# Designing a minibinder against a DUF1877 family protein

The target is a DUF1877 family protein from Promicromonosporaceae.

Target sequence: MGIYFALFPVDSDLVQQDEEWLEEYTDARYREFWEWKDDQAAAVDDPRGHVMLRYQHHYMNLINPYLEAAYDIEPYSWFAGEQVGEFYYVKQPDEVTALAATLSRPAGDVRERLDSLARANLDMVGTWTPLEGLQAIGTVQGGTVDQVWELIHALHAELLAFLRRASDGGQTMIGHFSP

Starting minibinder: MRRLRRRVRRIVDRILRKIRDYLRDDEGLEVVSVDDKIKLTKNSDGSYLVRVKATFETDDPDAIYYYLFEFLMRA

In silico complex, binder last:
């Protein structure tokens, strides 16, 4: 399904706060990423593998409540920045660094808080328990509760590594919502 | 607020269409009705979190699909 959220690091001296520029830039990074995916000879650390981090929408149903429970981050505020047009966001390097620092902190056991936050949204979920709702919507195929948590922790680690690389390079971050 | 609601409706309809197409093309299911509920929550920076619960009924009475999706909107 073609509904996704993607992050693209960019050198700050290259970025323009213009929707057409952002579209051209992110389209090129998409092509570069998929060329890497198709390259059987690519090294493990090939930089083309780091030009984009893309989430299908159902992964956001796991990431957003987890980051809220763990770090008090409002849903999508980690993804957003200054909005350009309707579907693009630009996050400055200091914001990228601050986010990476936040996500580096130990979160502890957030299961009770996640259950509490999900209970506050029961009118949207109906009669499902909060975790059952996350399992059903997060598209964890036949998984156990522990497998859902393993996926959540993997998504957290992946996002943190991505943000750290951008932070180390002093880079700006483009967010793209493709509905 | 009316302009925000119209923008939200447009984006939601685009997403619902993609889900209907997925169900038809990948699952072989024809959607016969869609019901959606939309909740807007204002974030601290003045943006809105749009939460949508969509229920898709298909031509197979045992195949009812629920989707929860979210996105951000500026005022």
């Amino acid at each position: 399904m073609g509904i996704y959220f993607a992050l693209f690091p960019v050198d700050s001296d290259l970025v323009q706060q213009d929707e057409e520029w952002l579209e051209e830039y992110t389209d090129a990074r998409y092509r570069e990423f998929w060329e890497w995916k198709d390259d059987q000879a690519a090294a493990v650390d090939d930089p083309r593998g780091h030009v984009m981090l893309r989430y299908q929408h159902h992964y956001m149903n796991l990431i957003n409540p987890y980051l809220e429970a763990a770090y008090d981050i409002e849903p999508y505020s980690w993804f957003a920045g200054e909005q350009v047009g309707e579907f693009y966001y630009v996050k400055q390097p200091d914001e990228v660094t601050a986010l990476a620092a936040t996500l580096s902190r130990p979160a502890g056991d957030v299961r009770e808080r996640l259950d509490s936050l999900a209970r506050a949204n029961l009118d949207m979920v109906g009669t499902w328990t909060p975790l059952e709702g996350l399992q059903a919507i997060g598209t964890v195929q036949g998984g156990t509760v522990d497998q859902v948590w393993e996926l959540i922790h993997a998504l957290h680690a992946e996002l943190l590594a991505f943000l750290r690389r951008a932070s180390d390079g002093g880079q700006t971050m483009i967010g793209h919502f493709s509905p | 607020m009316r302009r925000l609601r119209r923008r939200v409706r447009r984006i939601v309809d685009r997403i619902l269409r993609k889900i209907r197409d997925y169900l038809r093309d990948d699952e072989g299911l024809e959607v016969v009705s869609v019901d959606d509920k939309i909740k807007l929550t204002k974030n601290s920076d003045g943006s809105y979190l749009v939460r949508v619960k969509a229920t898709f009924e298909t031509d197979d009475p045992d195949a009812i699909y629920y989707y929860l999706f979210e996105f951000l909107m500026r005022a």

Every structure and every verdict on binding here comes from computation; nothing has been measured in the laboratory.

## 1. Ile15 and Leu68

This variant puts leucine in place of Ile15, on the binder's helix 1, and phenylalanine in place of Leu68, on its strand 3. It is far inferior to the starting design by the score, so the start remains the running best. Leu15 still packs against the target's Ile3 and Pro179, as Ile15 does. Phe68 reaches the target's Met60, Met124, Val125 and Trp128, but the backbone hydrogen bond from position 68 to the target's Asn61 is gone. On the helix, Arg14 loses its hydrogen bond to the backbone of Pro179, and Ile11 its packing on Phe177. The added aromatic contact probably does not repay those losses.

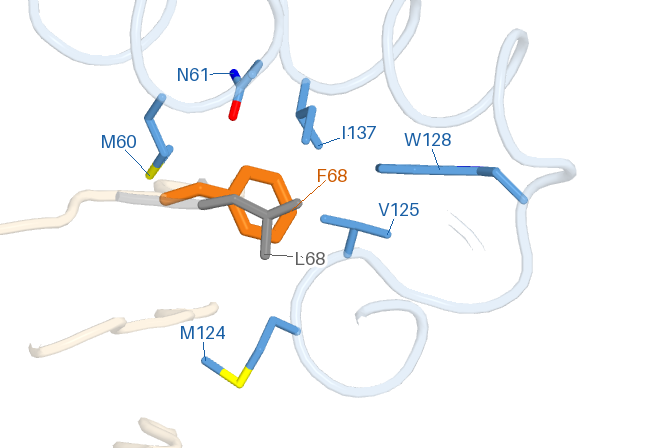
Phenylalanine in place of Leu68 (old side chain gray, new one orange), with target residues including Asn61, Met124 and Trp128 in blue. The close-ups each come from a single predicted structure, whose polar contacts are dashed; the discussion ignores those that don't recur across predictions.

## 2. Asn43 and Leu72

Lysine in place of Asn43, on strand 1, is paired with valine in place of Leu72, on strand 3. The pair is predicted to be tolerated, with binding about level with the running best, and neither substitution is carried forward. Asn43 packs on the target's Glu74; Lys43 forms a salt bridge with it and hydrogen bonds to Ser77 and the backbone of Pro75. Val72 keeps the contact with the target's Tyr76 and adds Tyr89, by packing and a backbone hydrogen bond. Lysine's positive charge suits Glu74, yet the contacts do not show why these additions bring no predicted gain.

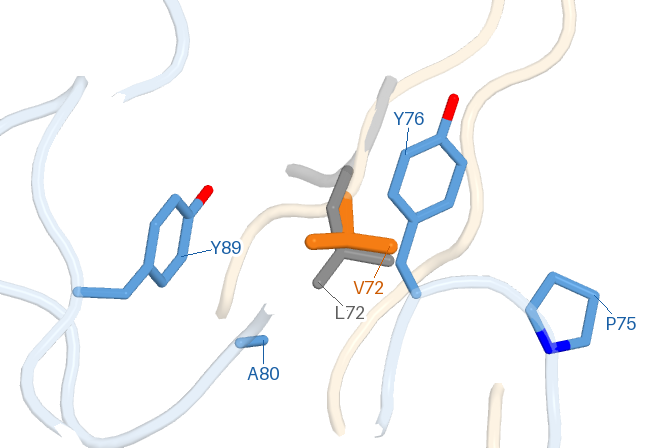
Valine in place of Leu72, beside the target's Pro75, Tyr76, Ala80 and Tyr89.

## 3. Leu68 and Leu72

Here phenylalanine in place of Leu68 meets valine in place of Leu72, both on strand 3. The variant is predicted to bind more weakly than the running best, which stays unchanged. Phe68 packs on the target's Met124 but again lacks the backbone hydrogen bond to Asn61. Val72 gains the same Tyr89 contacts as before, and Arg74 adds a backbone hydrogen bond to the target's Gln83. Meanwhile Ile11 and Arg14 lose contacts with Pro179. The likely reading is that gains along the strand are outweighed by a loosened helix.

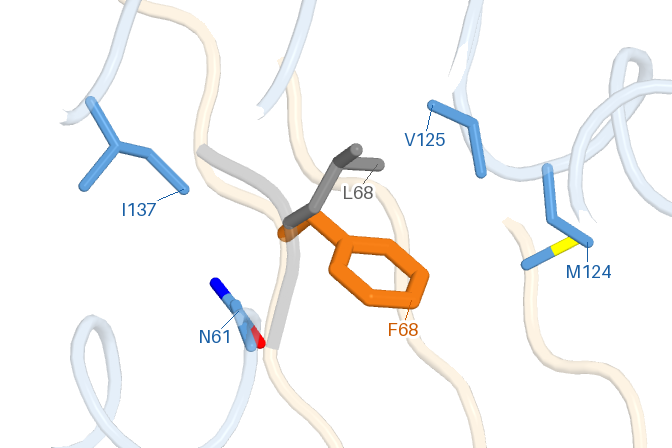
Phenylalanine in place of Leu68, near the target's Asn61, Met124, Val125 and Ile137.

## 4. Arg20 and Tyr66

This variant carries lysine in place of Arg20, on helix 1, and lysine in place of Tyr66, on strand 3. It is predicted to be severely damaging and is not kept. Neither original residue has a steady contact with the target, and the variant's modelled pose is too uncertain to read new ones. Arg20 to lysine preserves the positive charge, while Tyr66 to lysine swaps an aromatic ring for a charge. The contacts do not explain the size of the drop.

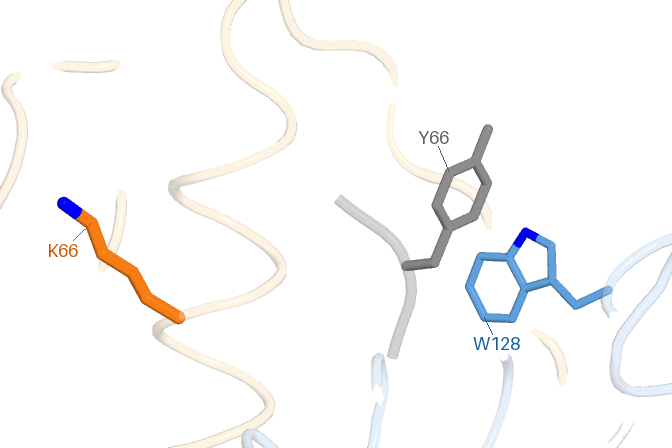
Lysine in place of Tyr66, laid onto the earlier design's pose, with the target's Trp128.

## 5. Arg7 and Ile15

Alanine replaces both Arg7 and Ile15 on helix 1. The modelled interaction gets weaker, and both original residues stay. Arg7 forms a salt bridge with the target's Glu86, which alanine cannot do. Ala15 still touches the target's Ile3 but no longer Pro179, and the neighboring Ile19 loses Met1. Phe69 picks up packing on Ile3 and His57. The loss of a charge pair and of greasy bulk plausibly outweighs that gain, though the variant cannot divide the blame.

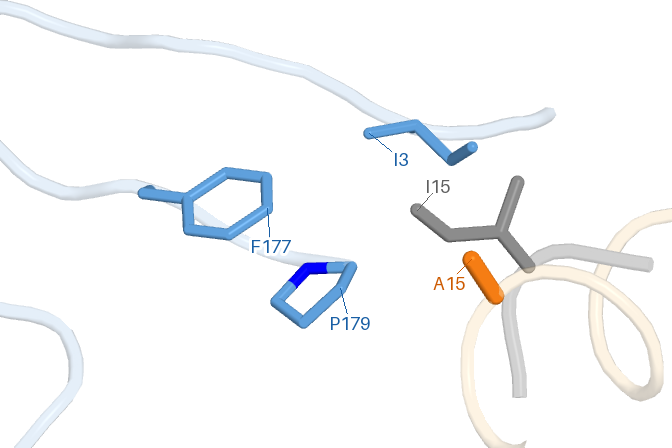
Alanine in place of Ile15, facing the target's Ile3, Phe177 and Pro179.

## 6. Asn43 and Glu70

Lysine in place of Asn43 returns, now alongside serine in place of Glu70 on strand 3. This combination is predicted to be strongly harmful, so the running best does not change. In that design, Asn43 packs on the target's Glu74, while Glu70 packs on Tyr76 and makes a backbone hydrogen bond to it. No trustworthy pose emerges for the variant, so the fate of these contacts is unknown. Lys43 is tolerated beside Val72, which hints at Ser70 or the pairing as the problem, but does not settle it.

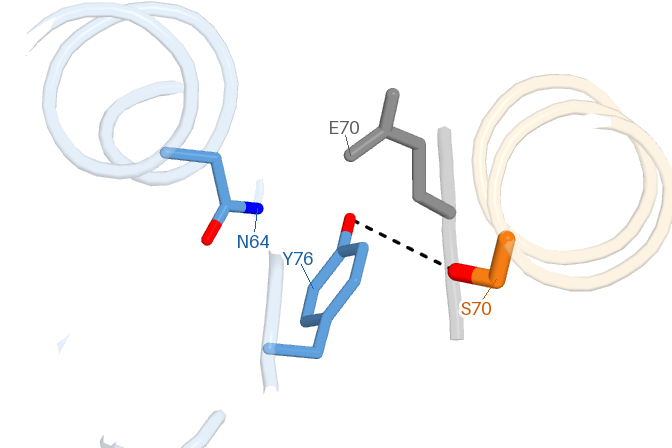
Serine in place of Glu70, close to the target's Asn64 and Tyr76.

## 7. Phe71 and Leu72

Arginine in place of Phe71 joins valine in place of Leu72 on strand 3. By the score, the variant is far inferior, and neither substitution is adopted. Phe71 packs on the target's Phe177, and Leu72 on Tyr76. The model gives no reliable placement for the new side chains. Since Val72 is tolerated in another pairing, suspicion falls on Arg71: a charged side chain is probably a poor substitute for an aromatic one against Phe177.

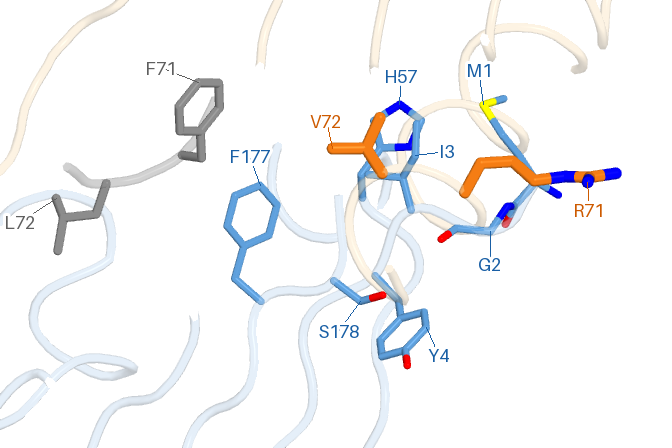
Arginine in place of Phe71 and valine in place of Leu72, laid onto the earlier design's pose near the target's Ile3, His57 and Phe177.

## 8. Ile19 and Tyr22

On helix 1, methionine takes the place of Ile19 and phenylalanine the place of Tyr22. The variant is predicted to bind far more weakly, leaving the running best intact. Both original residues pack on the target's Met1. The replacements are also largely hydrophobic, so a loss of greasy character is not an obvious cause. With the new pose unresolved, the contacts offer no clear explanation.

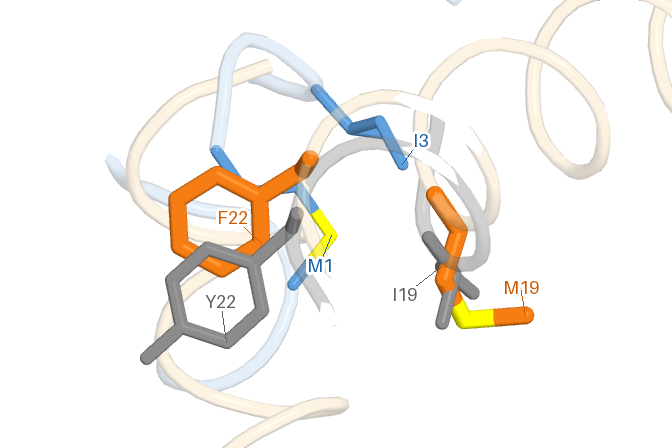
Methionine in place of Ile19 and phenylalanine in place of Tyr22, laid onto the earlier design's pose by the target's Met1 and Ile3.

## 9. Lys18 and Leu49

Methionine in place of Lys18, on helix 1, is combined with phenylalanine in place of Leu49, on strand 2. The pair is predicted to be highly damaging and goes no further. Lys18 hydrogen bonds to the backbone of the target's Gly2 and Pro179 and packs on Ile3 and Pro179; Leu49 packs on Pro75 and Tyr76. The variant has no dependable pose. Methionine cannot replace lysine's charged hydrogen-bonding group, which may be part of the cost.

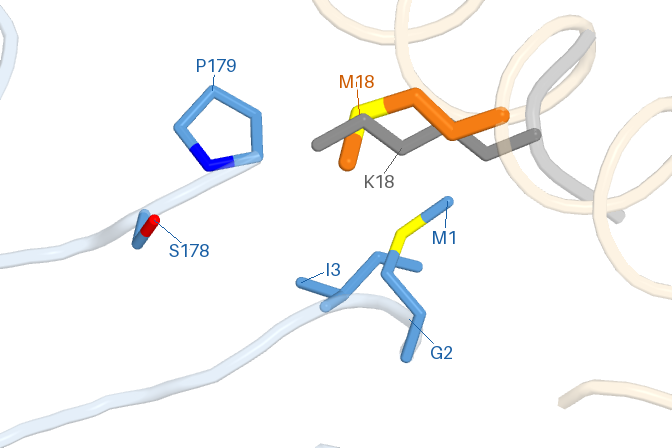
Methionine in place of Lys18, among the target's Gly2, Ile3 and Pro179.

## 10. Arg10 and Phe71

Alanine in place of Arg10, on helix 1, comes with threonine in place of Phe71, on strand 3. The modelled interaction becomes much weaker, and the running best is retained. Arg10 forms a salt bridge with the target's Glu86, and Phe71 packs on Phe177. Alanine removes the positive charge and threonine the aromatic ring, so both losses probably matter, although the uncertain pose leaves their shares open.

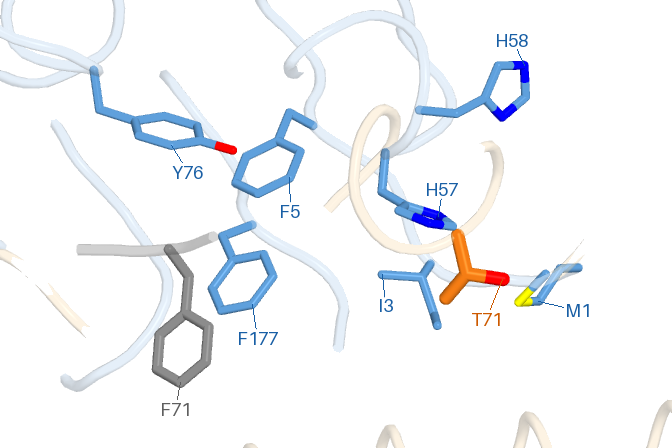
Threonine in place of Phe71, laid onto the earlier design's pose near the target's Phe5, His57 and Phe177.

## 11. Leu68 and Glu70

Phenylalanine in place of Leu68 now appears with serine in place of Glu70, both on strand 3. This variant is far superior by the score and becomes the running best, carrying both substitutions forward. Phe68 keeps the backbone hydrogen bond to the target's Asn61 while packing on Met124, Val125, Trp128 and Ile137. Ser70 keeps its backbone hydrogen bond to Tyr76 and its packing there, and adds a side-chain hydrogen bond. Arg74 also gains a hydrogen bond to the backbone of Gly81. The likely advantage is aromatic packing gained without giving up the strand's hydrogen bonds, but the credit belongs to the pair.

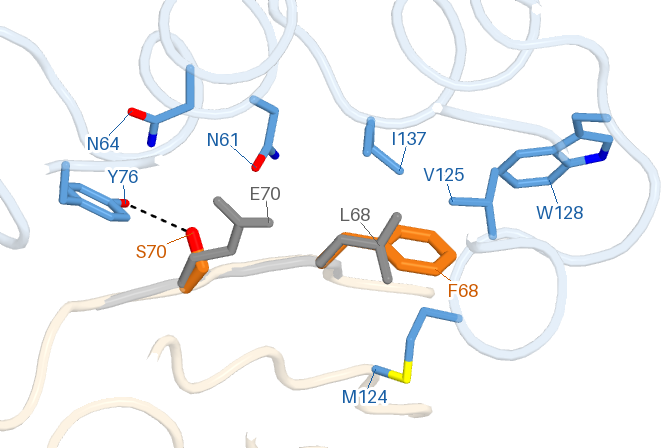
Phenylalanine in place of Leu68 and serine in place of Glu70, with target residues including Asn61, Tyr76, Val125 and Ile137.

## 12. Phe71 and Arg74

Methionine in place of Phe71, on strand 3, is tried with tyrosine in place of Arg74, in the loop that follows. The variant is predicted to be severely harmful compared with the new running best, which stands. Phe71 packs on the target's Phe177. Arg74 hydrogen bonds to the backbone of Gly81 and packs on Gln83 and Tyr89. No convincing pose shows what replaces these contacts. Losing the ring at 71 and the positive charge at 74 may both contribute.

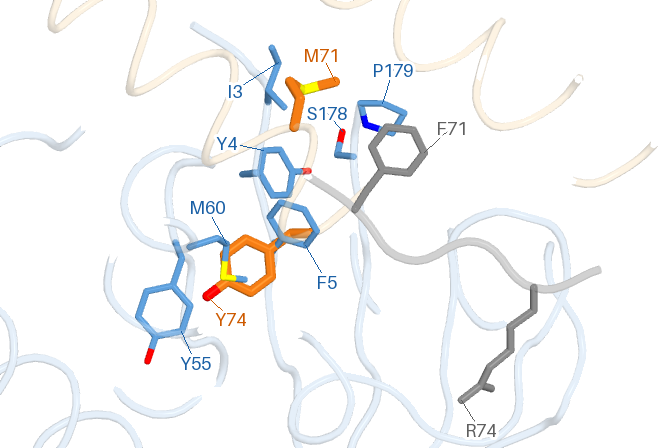
Tyrosine in place of Arg74 and methionine in place of Phe71, laid onto the earlier design's pose near the target's Phe5, Met60 and Pro179.

## 13. Arg14 and Lys18

Lysine replaces Arg14 and leucine replaces Lys18, both on helix 1. The variant is predicted to bind more weakly, so neither change is kept. Arg14 hydrogen bonds to the backbone of the target's Pro179 and packs on it; Lys18 bonds to the backbone of Gly2 and Pro179 and packs on Ile3 and Pro179. Afterward, both positions have only slight contact with Pro179, and Ile11 loses Phe87. The lost hydrogen bonds probably account for much of the decline.

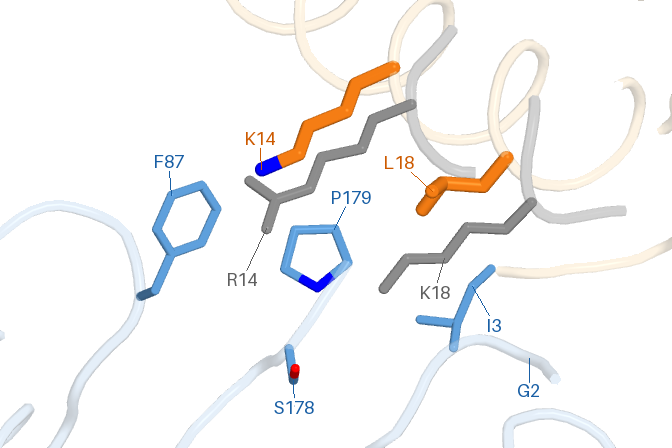
Leucine in place of Lys18 and lysine in place of Arg14, around the target's Gly2, Ile3, Phe87 and Pro179.

## 14. Ile11 and Lys37

Tyrosine in place of Ile11, on helix 1, accompanies histidine in place of Lys37, on strand 1. The pair is predicted to be strongly damaging and is left behind. Yet Tyr11 retains packing on the target's Phe87 and Phe177 and adds a hydrogen bond to Glu86. His37 packs on Met124, which Lys37 only grazes, and Arg74 gains a hydrogen bond to Gln83. These contacts do not explain the result; a fuller contact list is not always a better predicted binder.

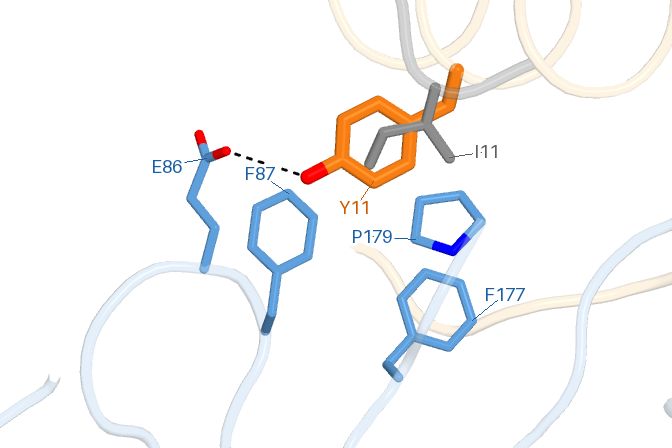
Tyrosine in place of Ile11, beside the target's Glu86, Phe87, Phe177 and Pro179.

## 15. Asp62 and Phe69

Serine in place of Asp62, in a loop, is paired with isoleucine in place of Phe69, on strand 3. The pair is predicted to be advantageous, and both substitutions enter the running best. Position 62 has no steady target contact before or after. Phe69 makes only marginal contact with the target's His57 and Asn61, whereas Ile69 packs on His57. On the helix, Lys18 gains packing on Gly2 and Ile19 on Ile3. The smaller hydrophobic side chain may fit better here, though a contribution from Ser62 cannot be excluded.

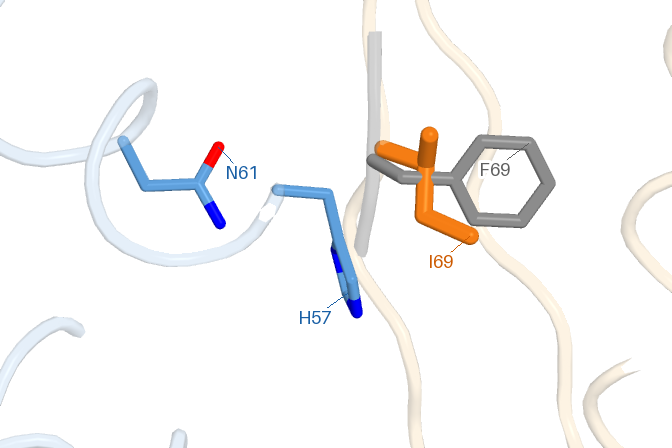
Isoleucine in place of Phe69, next to the target's His57 and Asn61.

## 16. Arg51 and Arg74

Isoleucine in place of Arg51, on strand 2, goes with asparagine in place of Arg74, in the loop. The variant is far inferior by the score, and both arginines remain. Arg51 hydrogen bonds to the target's Asn121 and packs on it, while Arg74 hydrogen bonds to the backbone of Gly81. The pose is unresolved, but isoleucine's side chain cannot hydrogen bond and asparagine is shorter and uncharged, so weaker polar contacts are a plausible cause.

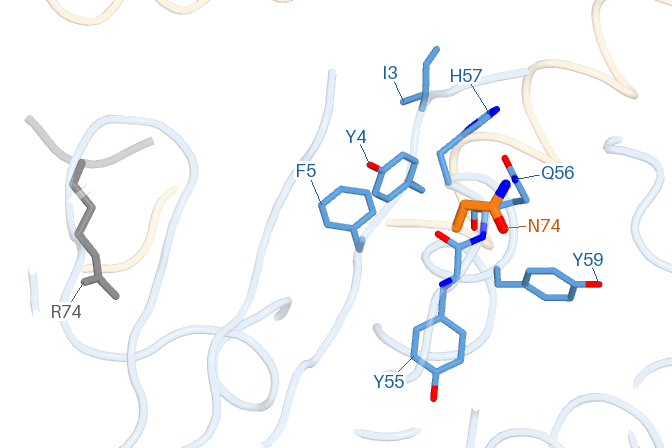
Asparagine in place of Arg74, laid onto the earlier design's pose near the target's Phe5, Tyr55 and His57.

## 17. Tyr22 and Arg74

Isoleucine in place of Tyr22, on helix 1, joins leucine in place of Arg74, in the loop. It is predicted to be profoundly harmful, and the running best is unchanged. Tyr22 packs on the target's Met1, and Arg74 hydrogen bonds to the backbone of Gly81. Leucine's side chain cannot make that bond, and isoleucine lacks tyrosine's ring. Either loss could matter; without a reliable pose, they cannot be separated.

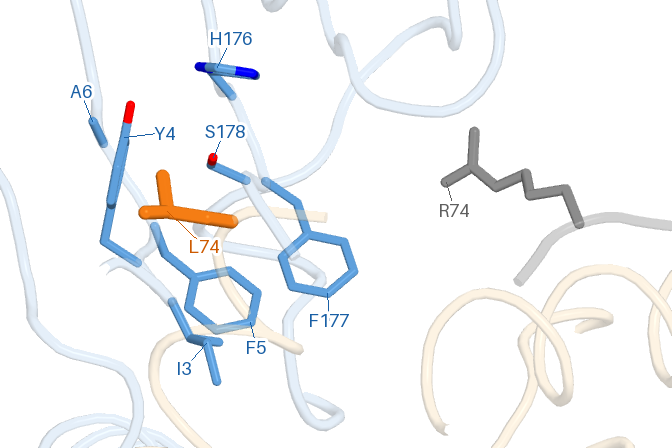
Leucine in place of Arg74, laid onto the earlier design's pose near the target's Ile3, Phe5 and Phe177.

## The final design

The overall best is the variant from the fifteenth trial. It carries serine at 62, phenylalanine at 68, isoleucine at 69 and serine at 70, and is predicted to bind far more tightly than the start.

Final sequence: MRRLRRRVRRIVDRILRKIRDYLRDDEGLEVVSVDDKIKLTKNSDGSYLVRVKATFETDDPSAIYYYFISFLMRA

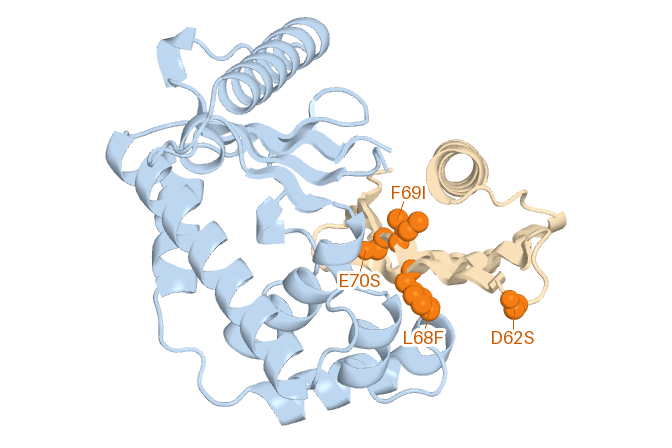
The whole final complex, with the target pale blue, the binder pale orange and the side chains that differ from the start shown as orange spheres.

## What this target wants from a binder

The predictions favor a helix that combines grease with positive charge. Ile11, Ile15, Ile19 and Tyr22 cover the target's Met1, Ile3, Phe87, Phe177 and Pro179, and every variant that alters them loses. Arg10 pairs with Glu86, while Arg14 and Lys18 hydrogen bond to target backbone. Keeping those charged side chains looks prudent, since variants that trim or neutralize them also fail.

On strand 3, the favored pattern is Phe68 toward Val125 and Ile137, Ile69 against His57, Ser70 at Tyr76 and Phe71 against Phe5 and Phe177. Phe68 and Ser70 succeed together but fail in other pairings, so they are best treated as a unit. Arginine, threonine and methionine at 71 all appear in losing variants, which supports an aromatic there without proving it. Position 72 seems more forgiving: valine is tolerated in one pairing.

At the edges, Arg51 at Asn121 and Arg74 at the backbone of Gly81 favor long, polar, positively charged side chains. Tyrosine, asparagine and leucine at 74 all coincide with large predicted losses. Because every variant changes two positions, the blame for any single substitution remains provisional. The safest course the predictions suggest is to preserve the helix contacts and the strand's backbone hydrogen bonds, and not to trust added contacts alone.